Reading mutations in a minibinder against ribosomal protein uS19

The target is small ribosomal subunit protein uS19.

Target sequence: MARSLKKGPFVDIKLEKRVLDMNEGKKKSVIKTWSRRSMITPDFVGHTFAVHNGNKFIPVYVTENMVGHKLGEFAPTRSFKSHPTK

Starting binder sequence: DEREERREERERQFELFMDFIEEYIDEYKRSKDRNIRELRNLYRQLKNLLREAGDEPIRRRIRRLLRIIERLIREKDD

Predicted complex (target, then binder):
């Protein structure tokens, strides 16, 4: 049986720093990110993110129930159905 | 008062999110590339937020956005 990798959370370091800086009492604003892979931490709760889905930024408001999930789970990608004309 | 400041900040965060959704809806209505999965995702987020919102003006705004999204989803039912 292959050695099992423990599921370690990935959190983009720059994204986490922006969240922590905002939590320290700075004026809060929408946080734009392309890091769909980042896990939502408790520090993210109460923030509005603009998460890129490959096409546009999708609004995501983080609640406690979302902790442990990835940001990209809340910014669905497009289906492969594209424009019928070229 | 610190308690009042925290309440005002939370309300501002909800307003930022709802303003963003309104802008998203306006863009969705004008887009040729409409993705209903994006609307269903926002619907779910708003339903979850409604459970956490305590103030009636905020709850009323969330319900209004839910109605708009429900209508758009029904119009584009796959």
């Amino acid at each position: 049986m292959a050695r099992s990798l423990k599921k370690g959370p990935f959190v983009d370091i720059k994204l986490e720093k922006r969240v922590l800086d905002m939590n320290e009492g700075k004026k809060k604003s929408v946080i734009k990110t392309w890091s769909r892979r980042s896990m939502i931490t408790p520090d993210f709760v109460g923030h509005t993110f603009a998460v890129h889905n490959g096409n546009k930024f999708i609004p995501v408001y983080v609640t406690e129930n979302m902790v442990g999930h990835k940001l990209g789970e809340f910014a669905p990608t497009r289906s492969f159905k594209s424009h019928p004309t070229k | 008062d610190e308690r009042e400041e925290r309440r005002e900040e939370r309300e501002r965060q909800f307003e930022l999110f709802m303003d963003f959704i309104e802008e998203y809806i306006d863009e969705y209505k004008r887009s040729k590339d409409r993705n209903i999965r994006e609307l269903r995702n926002l619907y779910r987020q708003l339903k979850n937020l409604l459970r956490e919102a305590g103030d009636e003006p905020i709850r009323r705004r969330i319900r209004r956005l839910l109605r708009i999204i429900e209508r758009l989803i029904r119009e584009k039912d796959d």

All structures and binding outcomes described here come from computational prediction, and none has been measured.

The first variant, Q13Y/L42V/L49V, is predicted to bind much worse than the starting design. Originally, the binder's Gln13 rests against target Lys28, while Leu42 and Leu49 in its second helix cover target Pro59 and Tyr61. The variant has no reliable docked arrangement. Shorter valines may fail to reach their partners, or tyrosine may crowd Lys28. The starting design is kept.

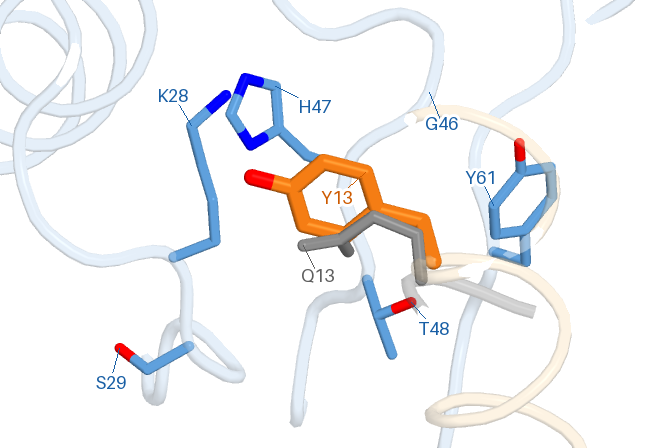
Q13Y near target Lys28 and Tyr61, with the old side chain in gray, the new one in orange and target residues in blue. In every panel, a dashed line is a polar contact in that particular model; the description keeps to bonds found in a majority of the models.

F17D/F20L/I21L is also predicted to bind much worse. All three positions lie on the binder's first helix and touch target Pro59, with Phe17 also spanning Thr48, Val60 and Tyr61. No dependable pose emerges. Aspartate is a plausible culprit, since burying a charge on a largely nonpolar surface is costly, but its effect is not isolated.

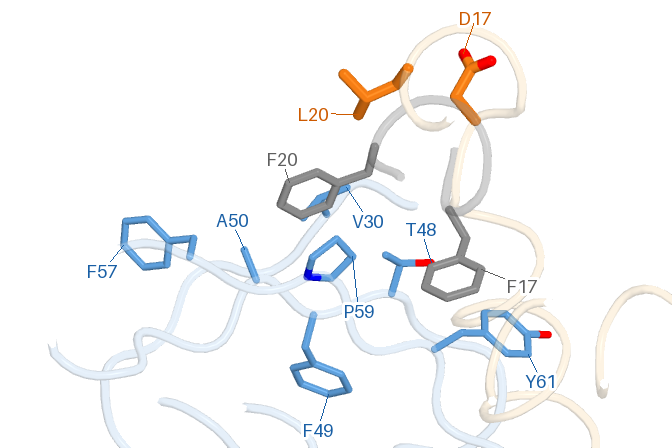
F20L and F17D near target Thr48, Pro59 and Tyr61, with the variant laid onto the earlier design's pose.

Q13N is predicted to bind better and becomes the best design so far. Glutamine only packed against target Lys28. Asparagine keeps that contact, hydrogen bonds to Lys28 and the backbone of Gly46, and touches Tyr61. The same amide group, held one carbon closer to the helix, seems better placed to meet these partners.

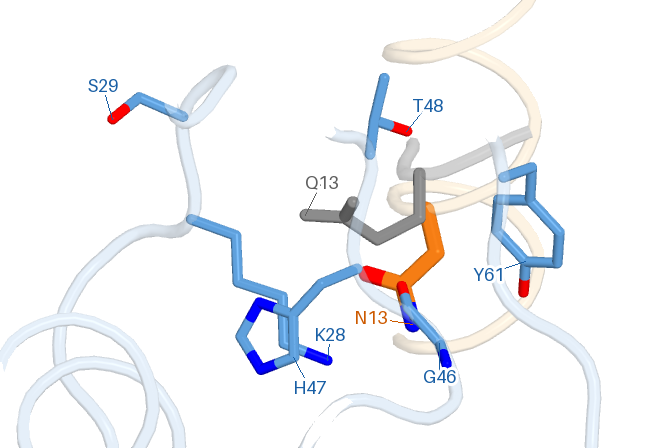
Q13N among target Lys28, Gly46 and Tyr61.

For F20I/I21F/E38L, the prediction is much worse binding. Binder Phe20 lay against target Val30, Ala50 and Pro59, and Ile21 against Pro59. Glu38, on the second helix, made a hydrogen bond to target Asn53 and a salt bridge to Lys56, and packed on Ile58. Leucine can make neither polar bond, which may help explain why the variant cannot be placed with confidence.

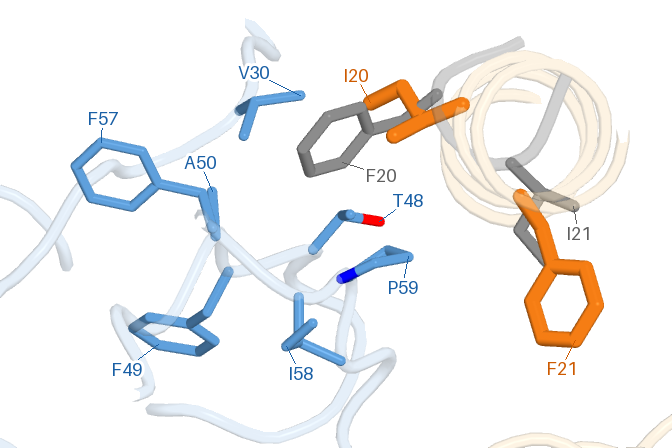
F20I and I21F beside target Val30, Ala50 and Pro59.

L16M is predicted to bind about as well as the best design so far and is not adopted. Leucine on the first helix touches target Lys28, Ser29, Val30 and Thr48. Methionine keeps all but Thr48, and binder Asn13 stops packing against Lys28. A flexible nonpolar side chain of similar size appears acceptable here, without offering an advantage.

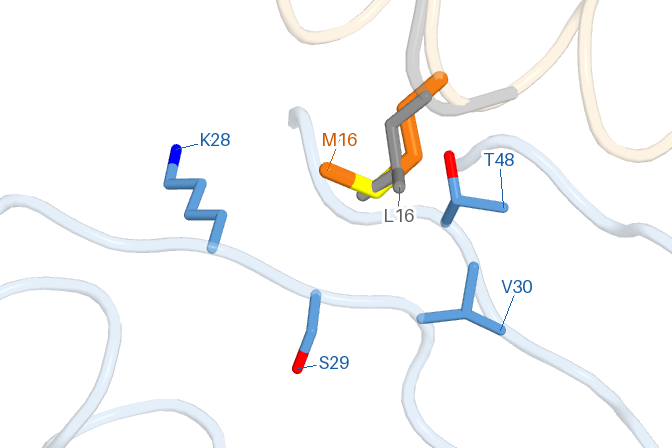
L16M beside target Lys28, Ser29, Val30 and Thr48.

Binding is predicted to be much worse with L16A/E38D/L49F, which yields no trustworthy pose. Alanine removes most of the side chain facing target Ser29 and Val30, and phenylalanine adds bulk against Tyr61. Aspartate preserves the charge of binder Glu38 but may be too short to reach target Asn53 and Lys56 together.

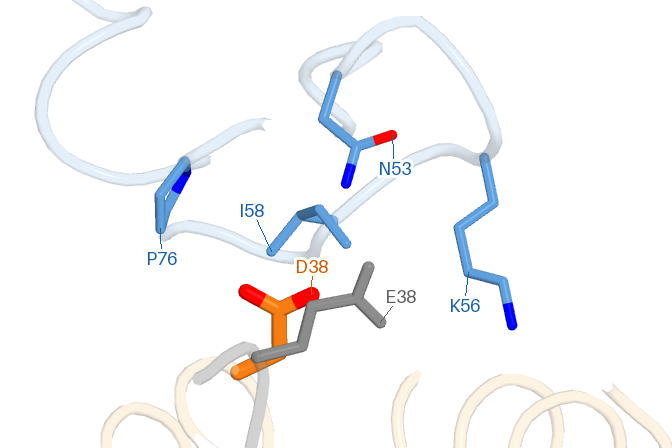
E38D near target Asn53, Lys56 and Ile58.

Y24F/E38R/N41Q is predicted to bind much worse, and its placement is uncertain. Binder Tyr24 had packed on target Ile58 and Pro59, while Asn41 hydrogen bonded to the backbone of Phe74 and touched Pro76. Arginine at position 38 puts a positive charge where glutamate paired with target Lys56, so repulsion is a reasonable suspect. The Q13N design remains the reference.

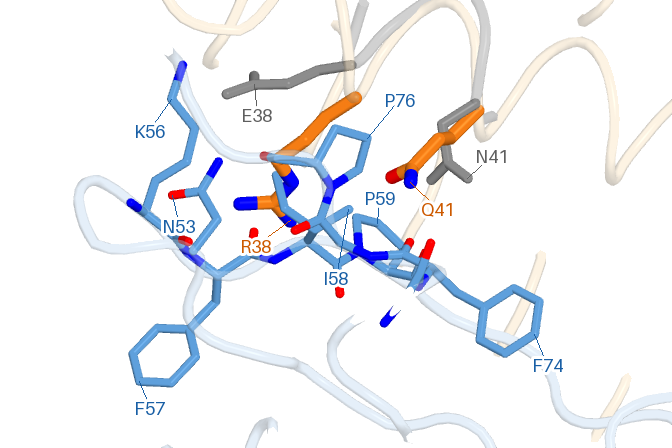
E38R and N41Q near target Lys56, Phe74 and Pro76, with the variant laid onto the earlier design's pose.

Y24F/R37D/N41S is predicted to bind better, and all three mutations join the best design so far. Binder Phe24 keeps target Ile58 and Pro59 and adds Lys56. On the second helix, Arg37 only grazed the target loop from Pro76 to Phe80, whereas Asp37 settles against Pro76. Ser41 preserves asparagine's contacts with Phe74 and Pro76.

Trading a positive charge for a negative one may suit a loop containing target Arg78, though the credit cannot be divided. Y24F also appeared in the previous variant, a reminder that a mutation cannot be judged from a combined result alone.

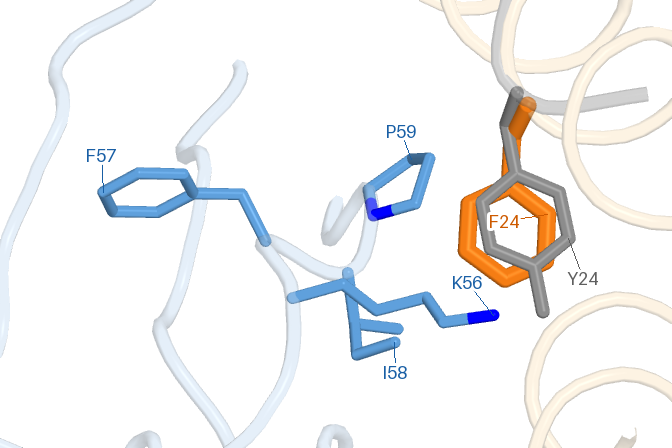
Y24F against target Lys56, Ile58 and Pro59.

With F24L/S31D/D33K, predicted binding is much worse. Binder Leu24 holds target Lys56 and Pro59 but loses Ile58. In the loop between the helices, Asp31 gives up serine's faint contact with Lys56, and Lys33 loses aspartate's salt bridge to target Arg78.

Elsewhere, binder Glu27 gains a salt bridge to Lys56 and Asn13 a backbone hydrogen bond to Thr48, but packing by Asn13, Leu16 and Ile21 diminishes. The new bonds apparently do not compensate for the losses.

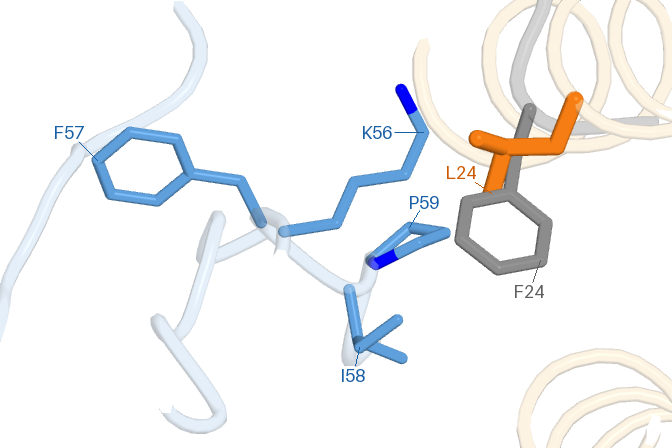
F24L against target Lys56, Ile58 and Pro59.

N13R/F14L/F17Q is predicted to bind much worse, with no convincing docked structure. Arginine brings a positive charge next to target Lys28. The other mutations remove both binder rings that lay against target Tyr61 and put a polar amide in the nonpolar site of Phe17. Either kind of change could be damaging.

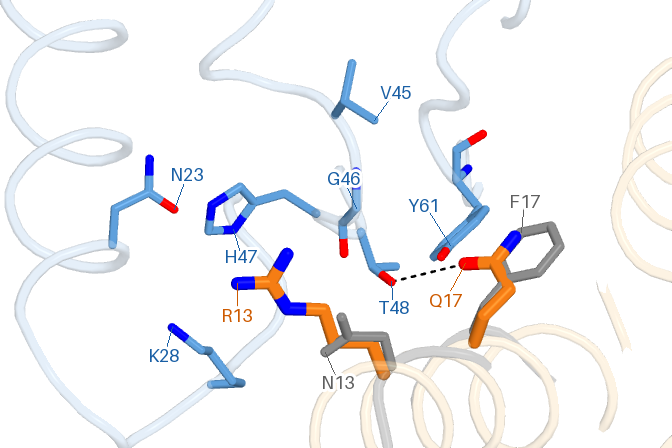
N13R and F17Q near target Lys28, Thr48 and Tyr61.

R30K leaves predicted binding essentially unchanged, so arginine stays. Neither side chain makes a lasting contact with the target from this position on the first helix. Exchanging similar charges away from the interface would be expected to matter little.

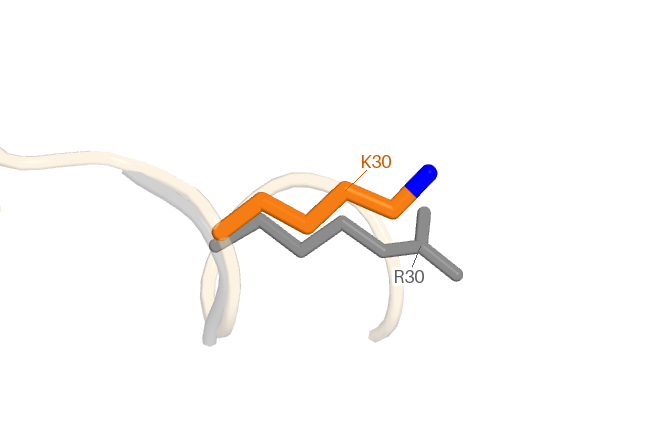
R30K, with no target residue close enough to be drawn.

L16W/N35Y/E52T is predicted to bind much worse and has no reliable pose. Binder Leu16 had fitted against target Ser29, Val30 and Thr48, loop residue Asn35 lay against Arg78, and Glu52 only brushed Thr63. Tryptophan may be too large for a site that accepts leucine or methionine, although the other mutations could contribute.

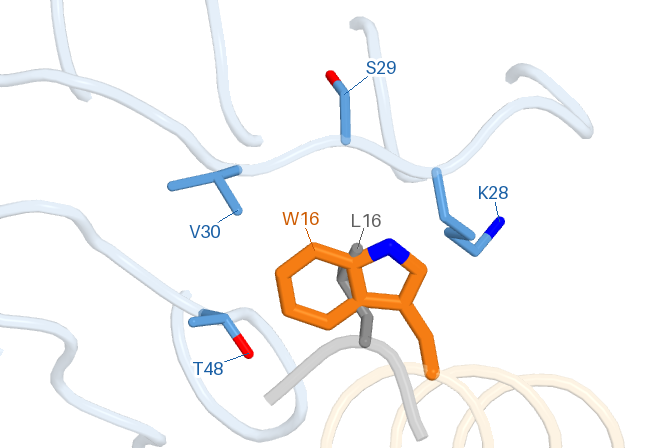
L16W beside target Ser29, Val30 and Thr48.

The prediction for L16A/F20W/E52T is likewise much worse binding. Binder positions 16 and 20 sit a helical turn apart, and both touched target Val30. Shrinking one while enlarging the other does not produce a confident fit, perhaps because a rigid tryptophan cannot simply fill the space its neighbor vacates.

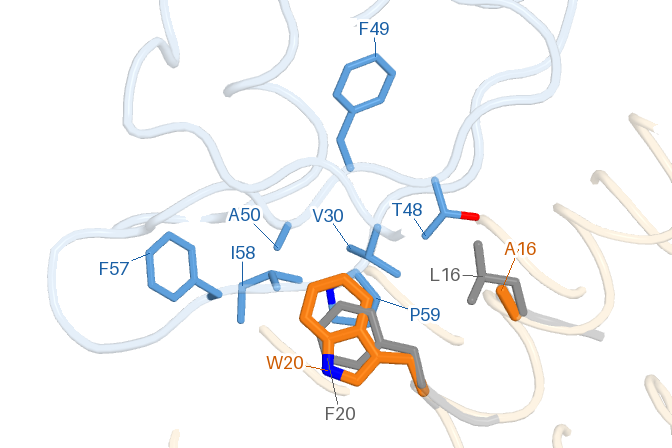
F20W and L16A near target Val30, Thr48 and Pro59.

F20W/E38Y/S41D is predicted to bind much worse, again without a dependable pose. Besides enlarging binder position 20, it removes the charge that paired with target Lys56. It also puts aspartate where serine hydrogen bonded to the backbone of Phe74. If that bond needs a donor, a charged aspartate cannot supply one.

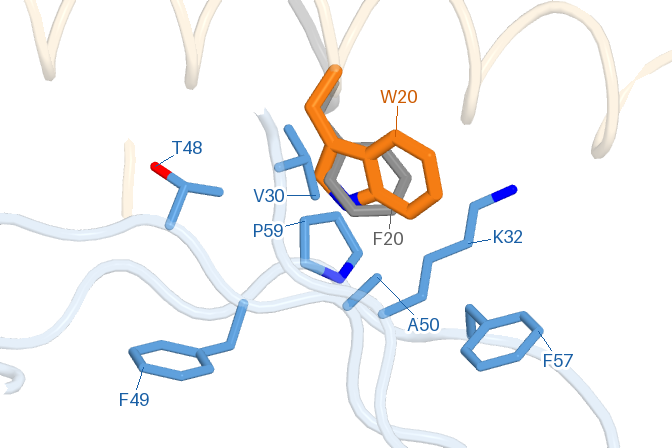
F20W near target Val30, Ala50 and Pro59.

F14L/F17V/D37E is predicted to bind much worse. Here the contacts offer a clearer clue: binder Leu14 still touches target Tyr61, and Glu37 still touches Pro76, but Val17 retains only Thr48 and Tyr61, losing Pro59 and Val60. This suggests that position 17 needs the reach of its ring as well as nonpolar character, though F17V is not tested alone.

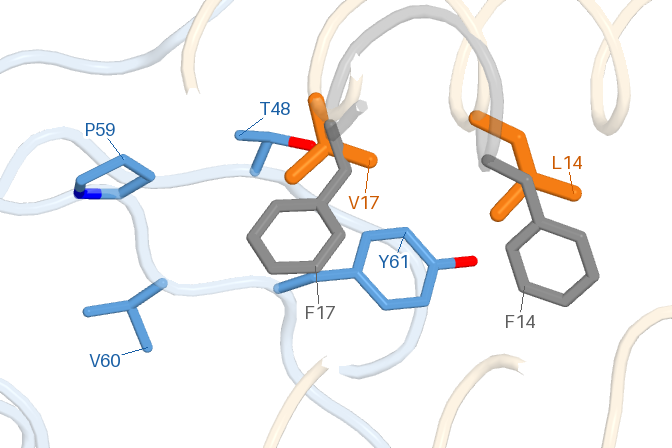
F17V and F14L against target Thr48, Pro59, Val60 and Tyr61.

Much worse binding is predicted for L16M/R34H/N35F. Binder Met16 touches target Lys28 and Ser29 but loses Val30 and Thr48. His34 stays at the fringe of Arg78, while Phe35 packs on Lys56 instead of Arg78. Binder Glu38 loses its packing and salt bridge with Lys56, which now pairs with Glu27, and Asn13 gains a backbone hydrogen bond to Thr48.

Since L16M alone was neutral in an earlier design, suspicion falls on the loop mutations. Phe35 may displace Glu38 from its partner.

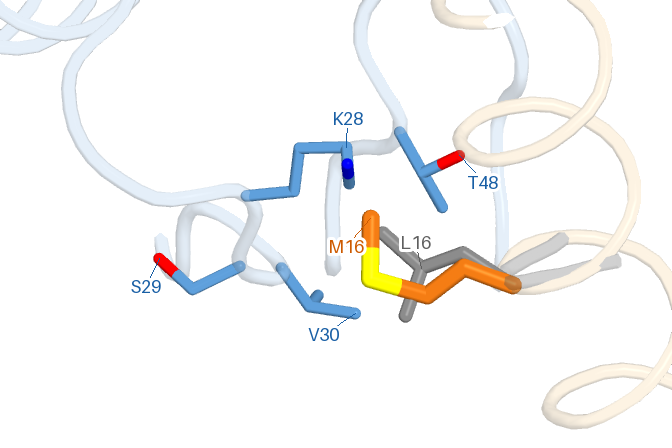
L16M beside target Lys28, Ser29, Val30 and Thr48.

E9A/F17W/E38Q is predicted to bind much worse and cannot be docked confidently. It neutralizes binder Glu9 and Glu38, which formed salt bridges with target Lys28 and Lys56. It also puts a larger ring in the site of Phe17, so lost attraction and poor fit are both possible causes.

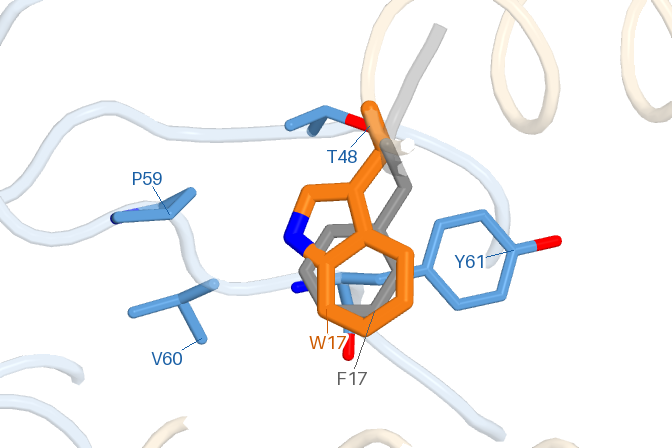
F17W near target Thr48, Pro59, Val60 and Tyr61.

For E9W/D33E/N35E, predicted binding is much worse. Binder Trp9 packs on target Lys28 and His47 in place of glutamate's salt bridge. Glu33 loses Arg78, but Glu35 takes over that pairing.

Binder Arg12 gains packing on Lys28 and Asn13 a backbone hydrogen bond to Thr48, while Asn13 loses its packing on Lys28 and Leu16 leaves Val30 and Thr48. With the loop's salt bridge replaced, the disturbed first helix seems the likelier cause.

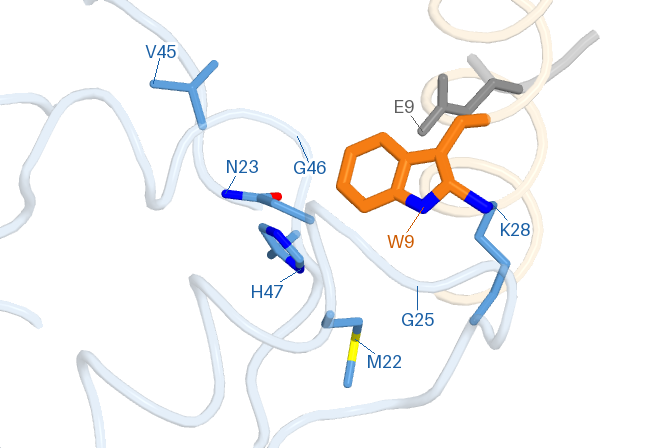
E9W beside target Lys28 and His47.

F20A/Y43L/L49I is predicted to bind better and becomes the best design so far. Binder Ala20 keeps target Pro59 but gives up Val30 and Ala50. Position 43 has no stable target contact before or after, and Ile49 packs on Tyr61 as leucine did. Binder Asp33 gains a backbone hydrogen bond to Lys56, while Glu38 stops packing on that lysine but keeps the salt bridge.

These contacts do not readily explain the gain, and no mutation is isolated. A small residue at position 20 might let the binder settle more comfortably. At least in this combination, the broad contact made by Phe20 is dispensable.

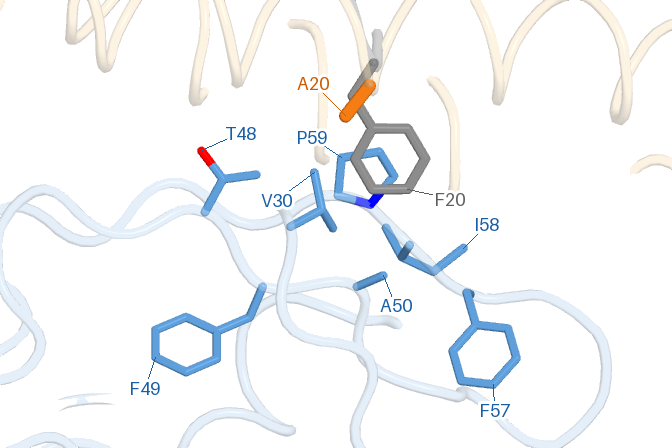
F20A near target Val30, Ala50 and Pro59.

The best design overall carries Q13N/F20A/Y24F/R37D/N41S/Y43L/L49I. It is predicted to bind much better than the starting design, and its interface is modelled with confidence.

Final binder sequence: DEREERREERERNFELFMDAIEEFIDEYKRSKDRNIDELRSLLRQLKNILREAGDEPIRRRIRRLLRIIERLIREKDD

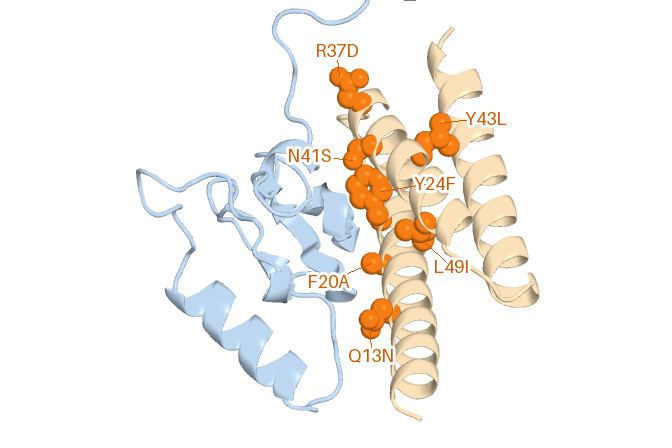
The final complex, with the target in pale blue, the binder in pale orange and side chains that differ from the start as orange spheres.

The predictions favor a binder that covers the target strand from Ile58 to Tyr61 with nonpolar side chains. Phe17 is central, supported by Phe14, Ile21, Phe24, Leu42 and Ile49. Position 16 suits leucine or methionine against target Ser29 and Val30, and alanine is enough at position 20.

Around this core, they favor well-placed polar groups. Binder Asn13, the only improvement shown by a single mutation, reaches the backbone of target Gly46. Ser41 hydrogen bonds to the backbone of Phe74, and Gln45 to that of Pro59 and Tyr61. Glu9 and Glu38 pair with target Lys28 and Lys56, Asp37 rests on Pro76, and Asp33 ends up bonding to Asn55 and Lys56.

The predictions argue against replacing Phe17 or Glu38, placing tryptophan at binder positions 9, 16 or 20, and adding positive charge near the target's lysines and Arg78. Every variant that does so is predicted to bind much worse, but each carries other mutations too, so these cautions remain inferences.